Editing a minibinder against an Hsp90 ATPase activator homologue

The target is an Activator of Hsp90 ATPase homologue 1/2-like C-terminal domain-containing protein.

Target sequence: MAQTTHAGPATRAPQLRYVRTLNCAADRLWNLITTPDLLSGWLGSTVLSDTQYGGFLVATGPRTQQTGIVTTCEPPHYFQAAFNDPPHHPTTVLVDVVPAQDGSHLILTQAGIHASRVADYDTFWTAALDRLERAASDQVAVSRADDA

Starting minibinder: SSDPGVTIEQEDDKTTFTIELEEGELVQGVVESEDVVISVMALVKGDKIFVLVSVNGKDVRFFVFPLAEKSVRIEVEVRRRKNGYDVDVKVVRR

Predicted complex (target, then binder):
Amino acid sequence: MAQTTHAGPATRAPQLRYVRTLNCAADRLWNLITTPDLLSGWLGSTVLSDTQYGGFLVATGPRTQQTGIVTTCEPPHYFQAAFNDPPHHPTTVLVDVVPAQDGSHLILTQAGIHASRVADYDTFWTAALDRLERAASDQVAVSRADDA
Amino acid sequence: SSDPGVTIEQEDDKTTFTIELEEGELVQGVVESEDVVISVMALVKGDKIFVLVSVNGKDVRFFVFPLAEKSVRIEVEVRRRKNGYDVDVKVVRR
Repeated sequence: MAQTTHAGPATRAPQLRYVRTLNCAADRLWNLITTPDLLSGWLGSTVLSDTQYGGFLVATGPRTQQTGIVTTCEPPHYFQAAFNDPPHHPTTVLVDVVPAQDGSHLILTQAGIHASRVADYDTFWTAALDRLERAASDQVAVSRADDA
Repeated sequence: SSDPGVTIEQEDDKTTFTIELEEGELVQGVVESEDVVISVMALVKGDKIFVLVSVNGKDVRFFVFPLAEKSVRIEVEVRRRKNGYDVDVKVVRR
């Protein structure tokens, strides 16, 4: 891994980025992210007042609930919110939904994370995104072949 | 730690955030004391002002105001009470 640093000791805020391939159509993935009941099924207990700018979000977080404000929503593919992380500066979560031939891709980025919180957030998102993958894959194909 | 445009004053049971912001800005302030962490986010977008106040990550309040002036000053007052916190948010006109 090449390390390149610029002048000055200022700590670059870490980010986390996940790319997941999901076994559901992009429209369903979008609903899983933006419909409060569906979001709660994989993220944990969640209230989302609105997907518009300034909508409020209260959700399960890595240790306590996390709270935030929706800063961008471009259906059906892009969602962005700023989340509190006290006592640290808020972070930004960016979500892209990308259609694919056999399903969809989710790209989730959390930017501006305080270095002391990176492991907690990584554990949280890994578990949450594993649950999202299971929710997306709960479609059961029913074969009608061999019914006599 | 707080953005430019945020002034914080603390007394024994009261914390006051004074926030100045313009259209398109997200402005944030956080104060931590012995047993309380208070976070305020304010966003001016479109014709509205959005304010989110969090106390200890558990007590969360949301406020929405119409935007009537080019410059906006918001005062957020958090006061400790016997069984929680009172949060008062007002937009100060100039």

Every structure and binding outcome here is a computer prediction, with nothing measured at the bench.

What does L43M/F62I do to the starting binder? It is predicted to impair binding. Binder Leu43 only grazes target Ile69, while binder Phe62 rests against target Phe56 and Val58. The variant cannot be placed reliably on the target, so its contacts are unknown, but isoleucine may cover that hydrophobic patch less well than an aromatic ring.

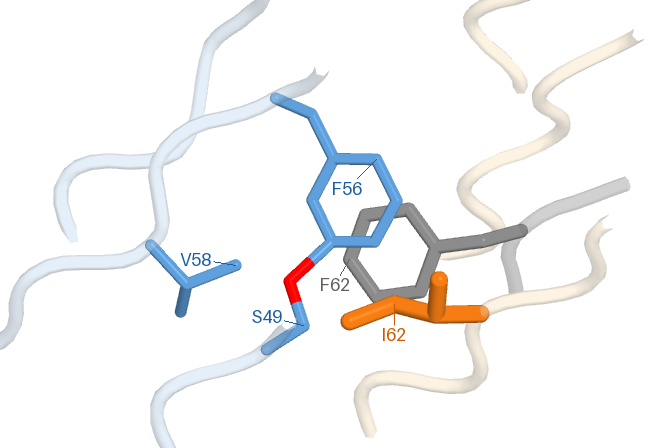
F62I beside target Phe56 and Val58, with the old side chain gray, the new one orange and target residues blue. Each close-up shows one of several predicted models, with close polar atoms joined by dashes; the discussion ignores those that don't recur across predictions.

How does S39H/M41K fare? It is predicted to be very damaging. Binder Ser39 hydrogen-bonds to target Asn84, and binder Met41 sits against target Ile69, Ala82 and Pro90. No dependable complex emerges after the edits. Histidine may crowd the serine's site, and lysine would bring a charge onto a nonpolar surface.

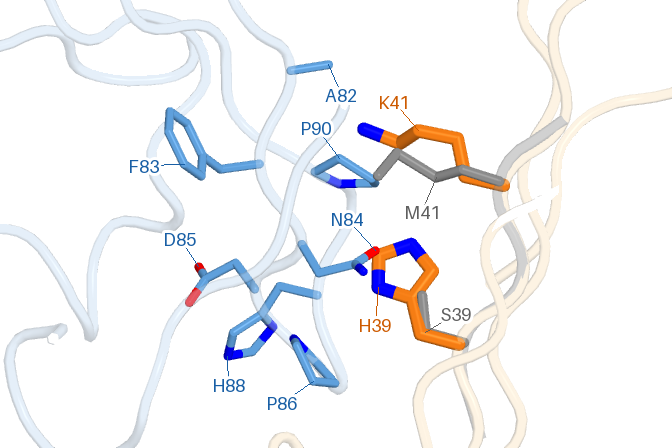
M41K and S39H laid onto the earlier pose, near target Ala82, Asn84 and Pro90.

What about E32Q/K45E? Predicted binding falls sharply, leaving no clear docking arrangement. Binder Glu32 lies against target Pro87, while binder Lys45 leans on target Tyr53 and hydrogen-bonds to the backbone of target Thr71. Glutamate cannot donate a hydrogen bond as lysine does, which could contribute to the loss.

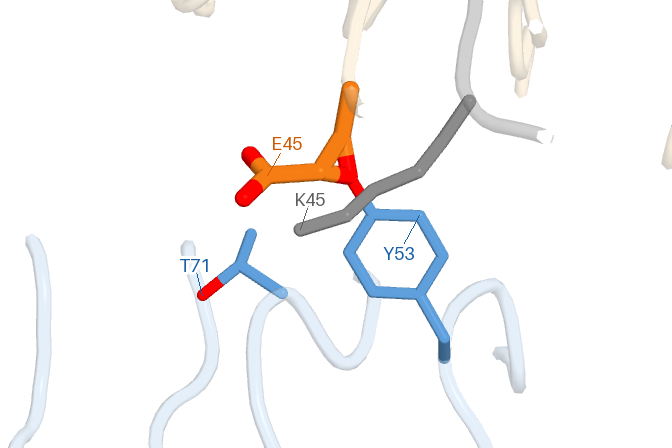
K45E with target Tyr53 and Thr71.

What follows from V37E/F50Y? The pair is predicted to impair binding severely. Binder Val37 brushes target Pro86, and binder Phe50 covers target Gly54. The variant's placement is uncertain, but both edits add polar groups that might lose contact with water without finding a partner.

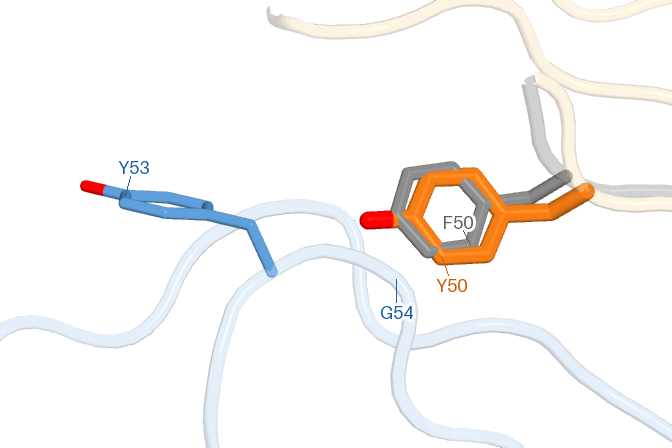
F50Y near target Tyr53 and Gly54.

How does the binder take Q28E/M41E? Modelled binding is much weaker, with no trustworthy bound structure. Binder Gln28 and Met41 both touch target Pro90, and the methionine also reaches target Ile69 and Ala82. Two carboxylates are probably costly to bury against these nonpolar residues.

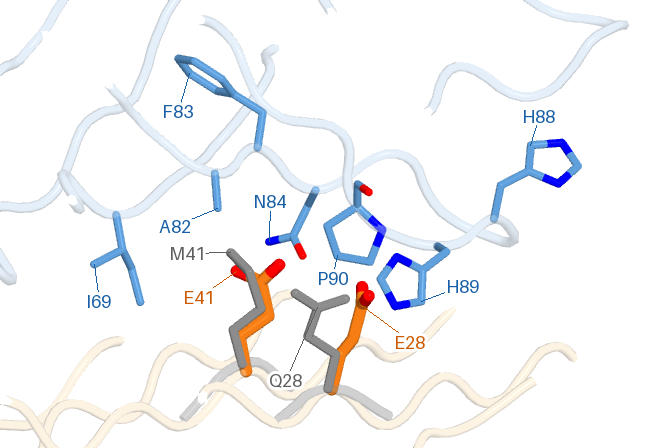
M41E and Q28E overlaid on the earlier pose, with target Ile69, Ala82 and Pro90.

Where does S39R/K45D lead? It is predicted to be highly damaging. The edits replace the binder side chains that hydrogen-bond to target Asn84 and the Thr71 backbone. Their new contacts cannot be read with confidence, though arginine may be too bulky for the serine's place, and aspartate lacks lysine's reach and donor group.

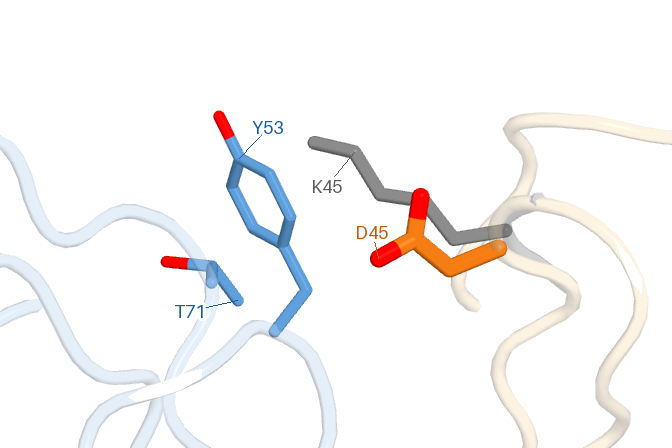
K45D laid onto the earlier pose beside target Tyr53 and Thr71.

What happens with K45H/F62V? Binding is expected to suffer greatly, and the variant finds no convincing position. Histidine may not reach the target Thr71 backbone as binder Lys45 does, while valine offers target Phe56 and Val58 less surface than binder Phe62. The starting design remains the parent sequence, the one on which edits are made.

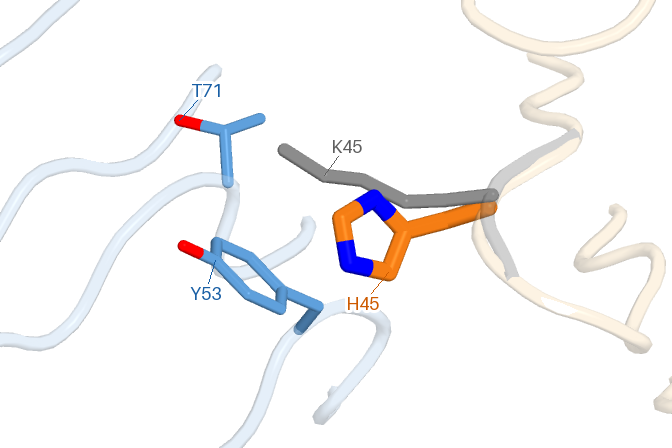
K45H superimposed on the earlier pose, with target Tyr53 and Thr71.

What is the effect of S54E/R94Q? It is predicted to improve binding greatly. Binder Ser54 scarcely reaches target Thr67 and Asn84, whereas the longer Glu54 hydrogen-bonds to that threonine. Binder Leu43 also settles against target Ile69. Binder position 94, in a loop, has no lasting contact before or after, so the new hydrogen bond is a plausible explanation, though neither edit is tested alone. Both pass into the parent sequence.

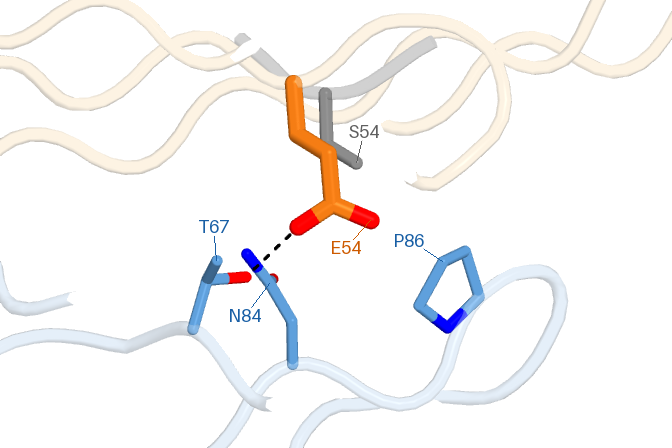
S54E with target Thr67, Asn84 and Pro86.

How does this parent sequence respond to Q28E/E54N? Predicted binding drops steeply, and the complex becomes uncertain. Asparagine is shorter than binder Glu54 and uncharged, so it may lose the bond to target Thr67. The other edit again puts a charge where binder Gln28 meets target Pro90, and either could be responsible.

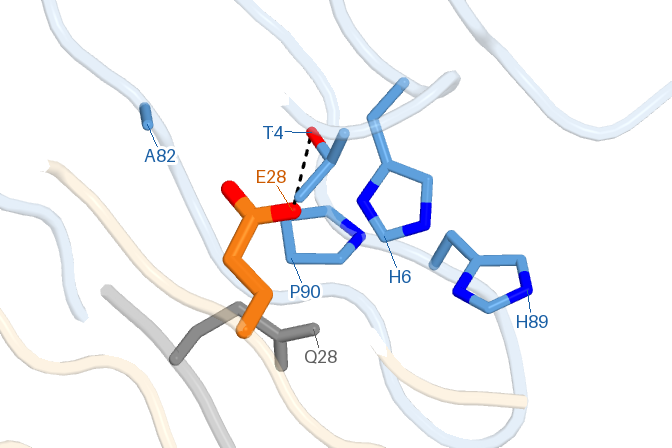
Q28E near target Ala82, His89 and Pro90.

What comes of S39Q/V64H? It is predicted to be strongly damaging. Binder Gln39 trades the serine's hydrogen bond to target Asn84 for packing against target Asn84 and Pro86, plus bonds to the backbone of target Asp85 and His88. Binder position 64 has no stable contact in either this parent sequence or the variant. The contacts do not explain the loss.

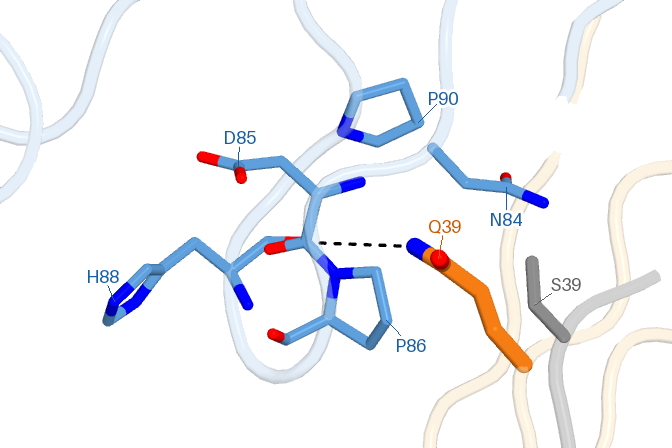
S39Q among target Asn84, Asp85, Pro86 and His88.

And K45L/F62W? These edits are predicted to impair binding. Binder Leu45 touches target Tyr53 and Thr71 but cannot make the lysine's hydrogen bond to the backbone. Binder Trp62 meets target Phe56, as the phenylalanine does. The missing bond may be the cost, with the larger ring gaining no new partner in return.

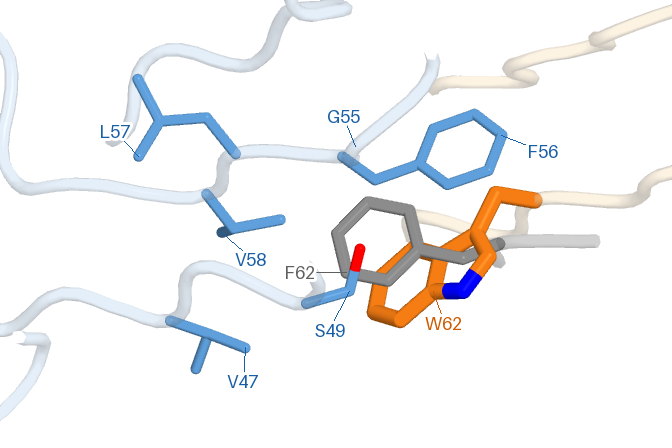
F62W beside target Gly55, Phe56 and Val58.

What does A42G/L52F change? Computed binding is far poorer, with no reliable fit. Binder Ala42 makes no regular target contact, but binder Leu52 nestles against target Thr67, Gly68 and Ile69. A rigid ring may not fit so close to that target strand, and glycine could loosen the binder's own sheet.

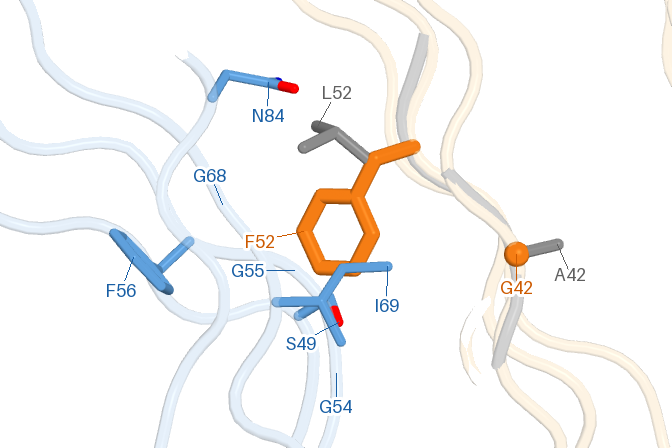
L52F and A42G laid onto the earlier pose, with target Phe56, Gly68 and Ile69.

How does L26M/E54D turn out? It is predicted to impair binding substantially. Binder Leu26 skims target Ile69, Thr71 and Ala82, and Met26 makes firmer contact with that alanine. Binder Asp54 keeps the hydrogen bond to target Thr67. The shorter acid might strain the geometry, but the contacts offer no clear reason.

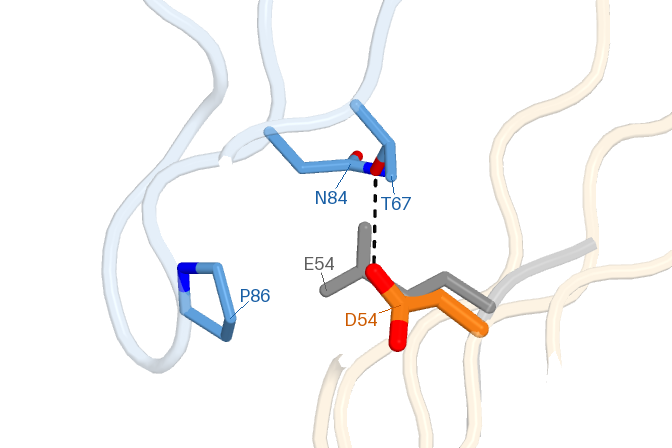
E54D with target Thr67, Asn84 and Pro86.

What does F50V/L52Y bring? A large loss of binding is predicted, and the binder's position is unresolved. Valine removes the binder Phe50 ring that lies over target Tyr53 and Gly54. Tyrosine, like phenylalanine before it, may be too large for binder Leu52's place against target Thr67, Gly68 and Ile69.

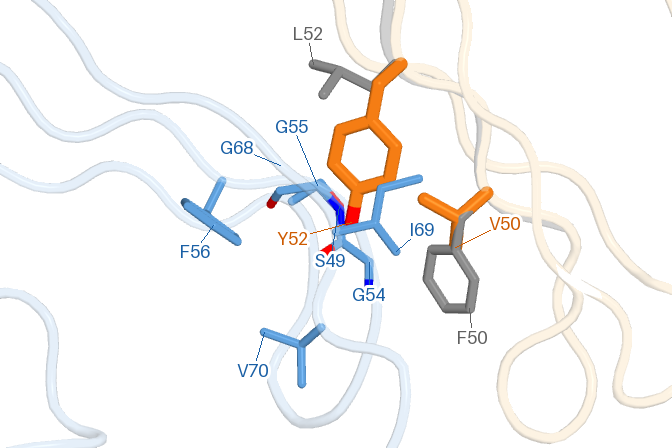
L52Y and F50V overlaid on the earlier pose, near target Gly54, Gly68 and Ile69.

What about the two rings of M41F/K45F? They are predicted to be very damaging, and no credible complex forms. Flexible binder Met41 now fits among target Gly68, Ile69, Ala82, Asn84 and Pro90, a contour that a ring may be unable to follow. Binder Phe45 also cannot supply lysine's hydrogen bond to target Thr71.

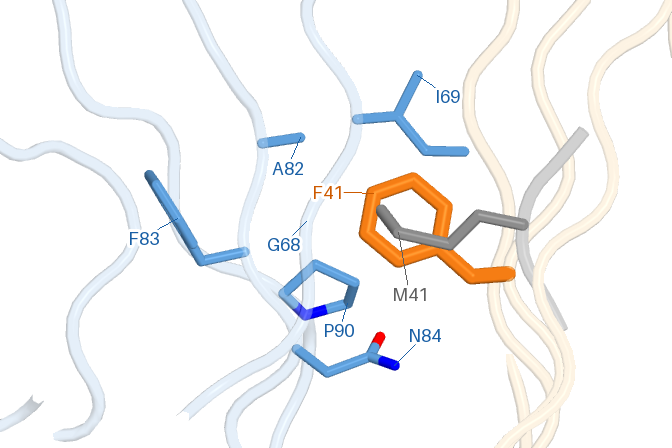
M41F among target Ile69, Ala82, Asn84 and Pro90.

How does V37L/L43F compare with the parent sequence? It is predicted to be advantageous. Binder Leu37 keeps the valine's contact with target Pro86 and extends to Pro87. Binder Phe43 keeps target Ile69 and adds Thr71. Both larger side chains seem to fill available space, though the trial cannot separate their contributions. Both join the parent sequence.

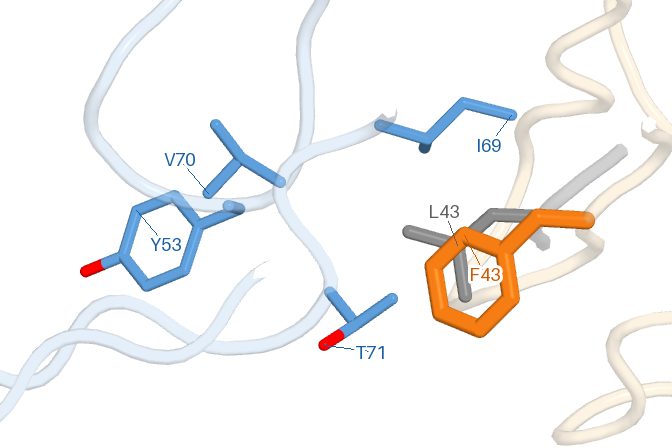
L43F beside target Ile69 and Thr71.

What does E9K/V27K do? It is predicted to be tolerated, leaving binding about the same. Neither binder position touches the target consistently, before or after, which probably explains the indifference. Elsewhere, binder Met41 picks up target Ala82, while the backbone of binder Lys58 loses a hydrogen bond to target Gln65. The edits are not kept.

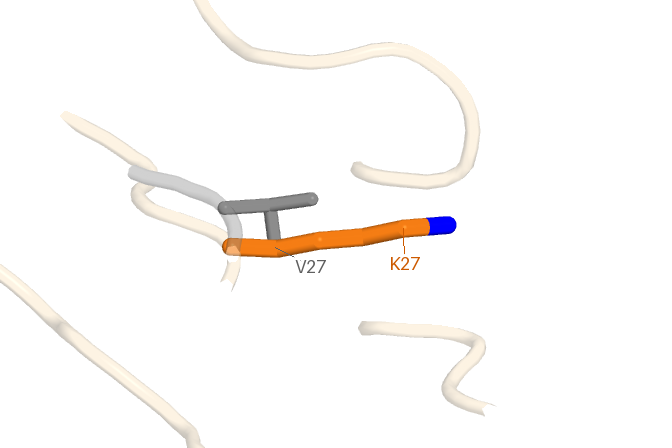
V27K, with no target residue close enough to draw.

The best design overall carries V37L/L43F/S54E/R94Q and is predicted to bind far better than the start, with a confidently modelled interface.

Final sequence: SSDPGVTIEQEDDKTTFTIELEEGELVQGVVESEDVLISVMAFVKGDKIFVLVEVNGKDVRFFVFPLAEKSVRIEVEVRRRKNGYDVDVKVVRQ

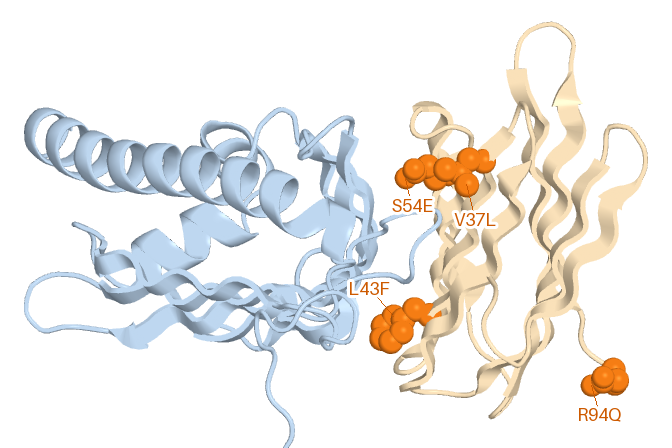
The final complex, with the target pale blue, the binder pale orange and side chains that differ from the start as orange spheres.

For this target, the predictions favor a binder sheet with a closely fitted hydrophobic center. Binder Met41, Phe43 and Leu52 gather around target Ile69, and the rings of binder Phe50 and Phe62 cover the target stretch from Gly54 to Phe56. Binder Val30, Glu32 and Leu37 lie against target Pro87, with the leucine also reaching target Pro86. Extra nonpolar bulk appears welcome at binder positions 37 and 43, while 41 and 52 seem best served by methionine and leucine.

Around that center, the predictions favor polar side chains of suitable length: binder Glu54 for target Thr67 and Asn84, small binder Ser39 and neutral Gln28 for target Asn84, and binder Lys45 for the target's Thr71 backbone and Thr72. At the edges, binder Asp3 hydrogen-bonds to target His89, and the backbone of binder Gly57 and Lys58 to target Gln65.

On the binder, they argue against charge at 28, 37 or 41, rings at 41 or 52, larger residues at 39, shorter ones at 54, and replacing Lys45, Phe50 or Phe62. Because the edits all come in pairs, each of these single-position preferences remains an inference.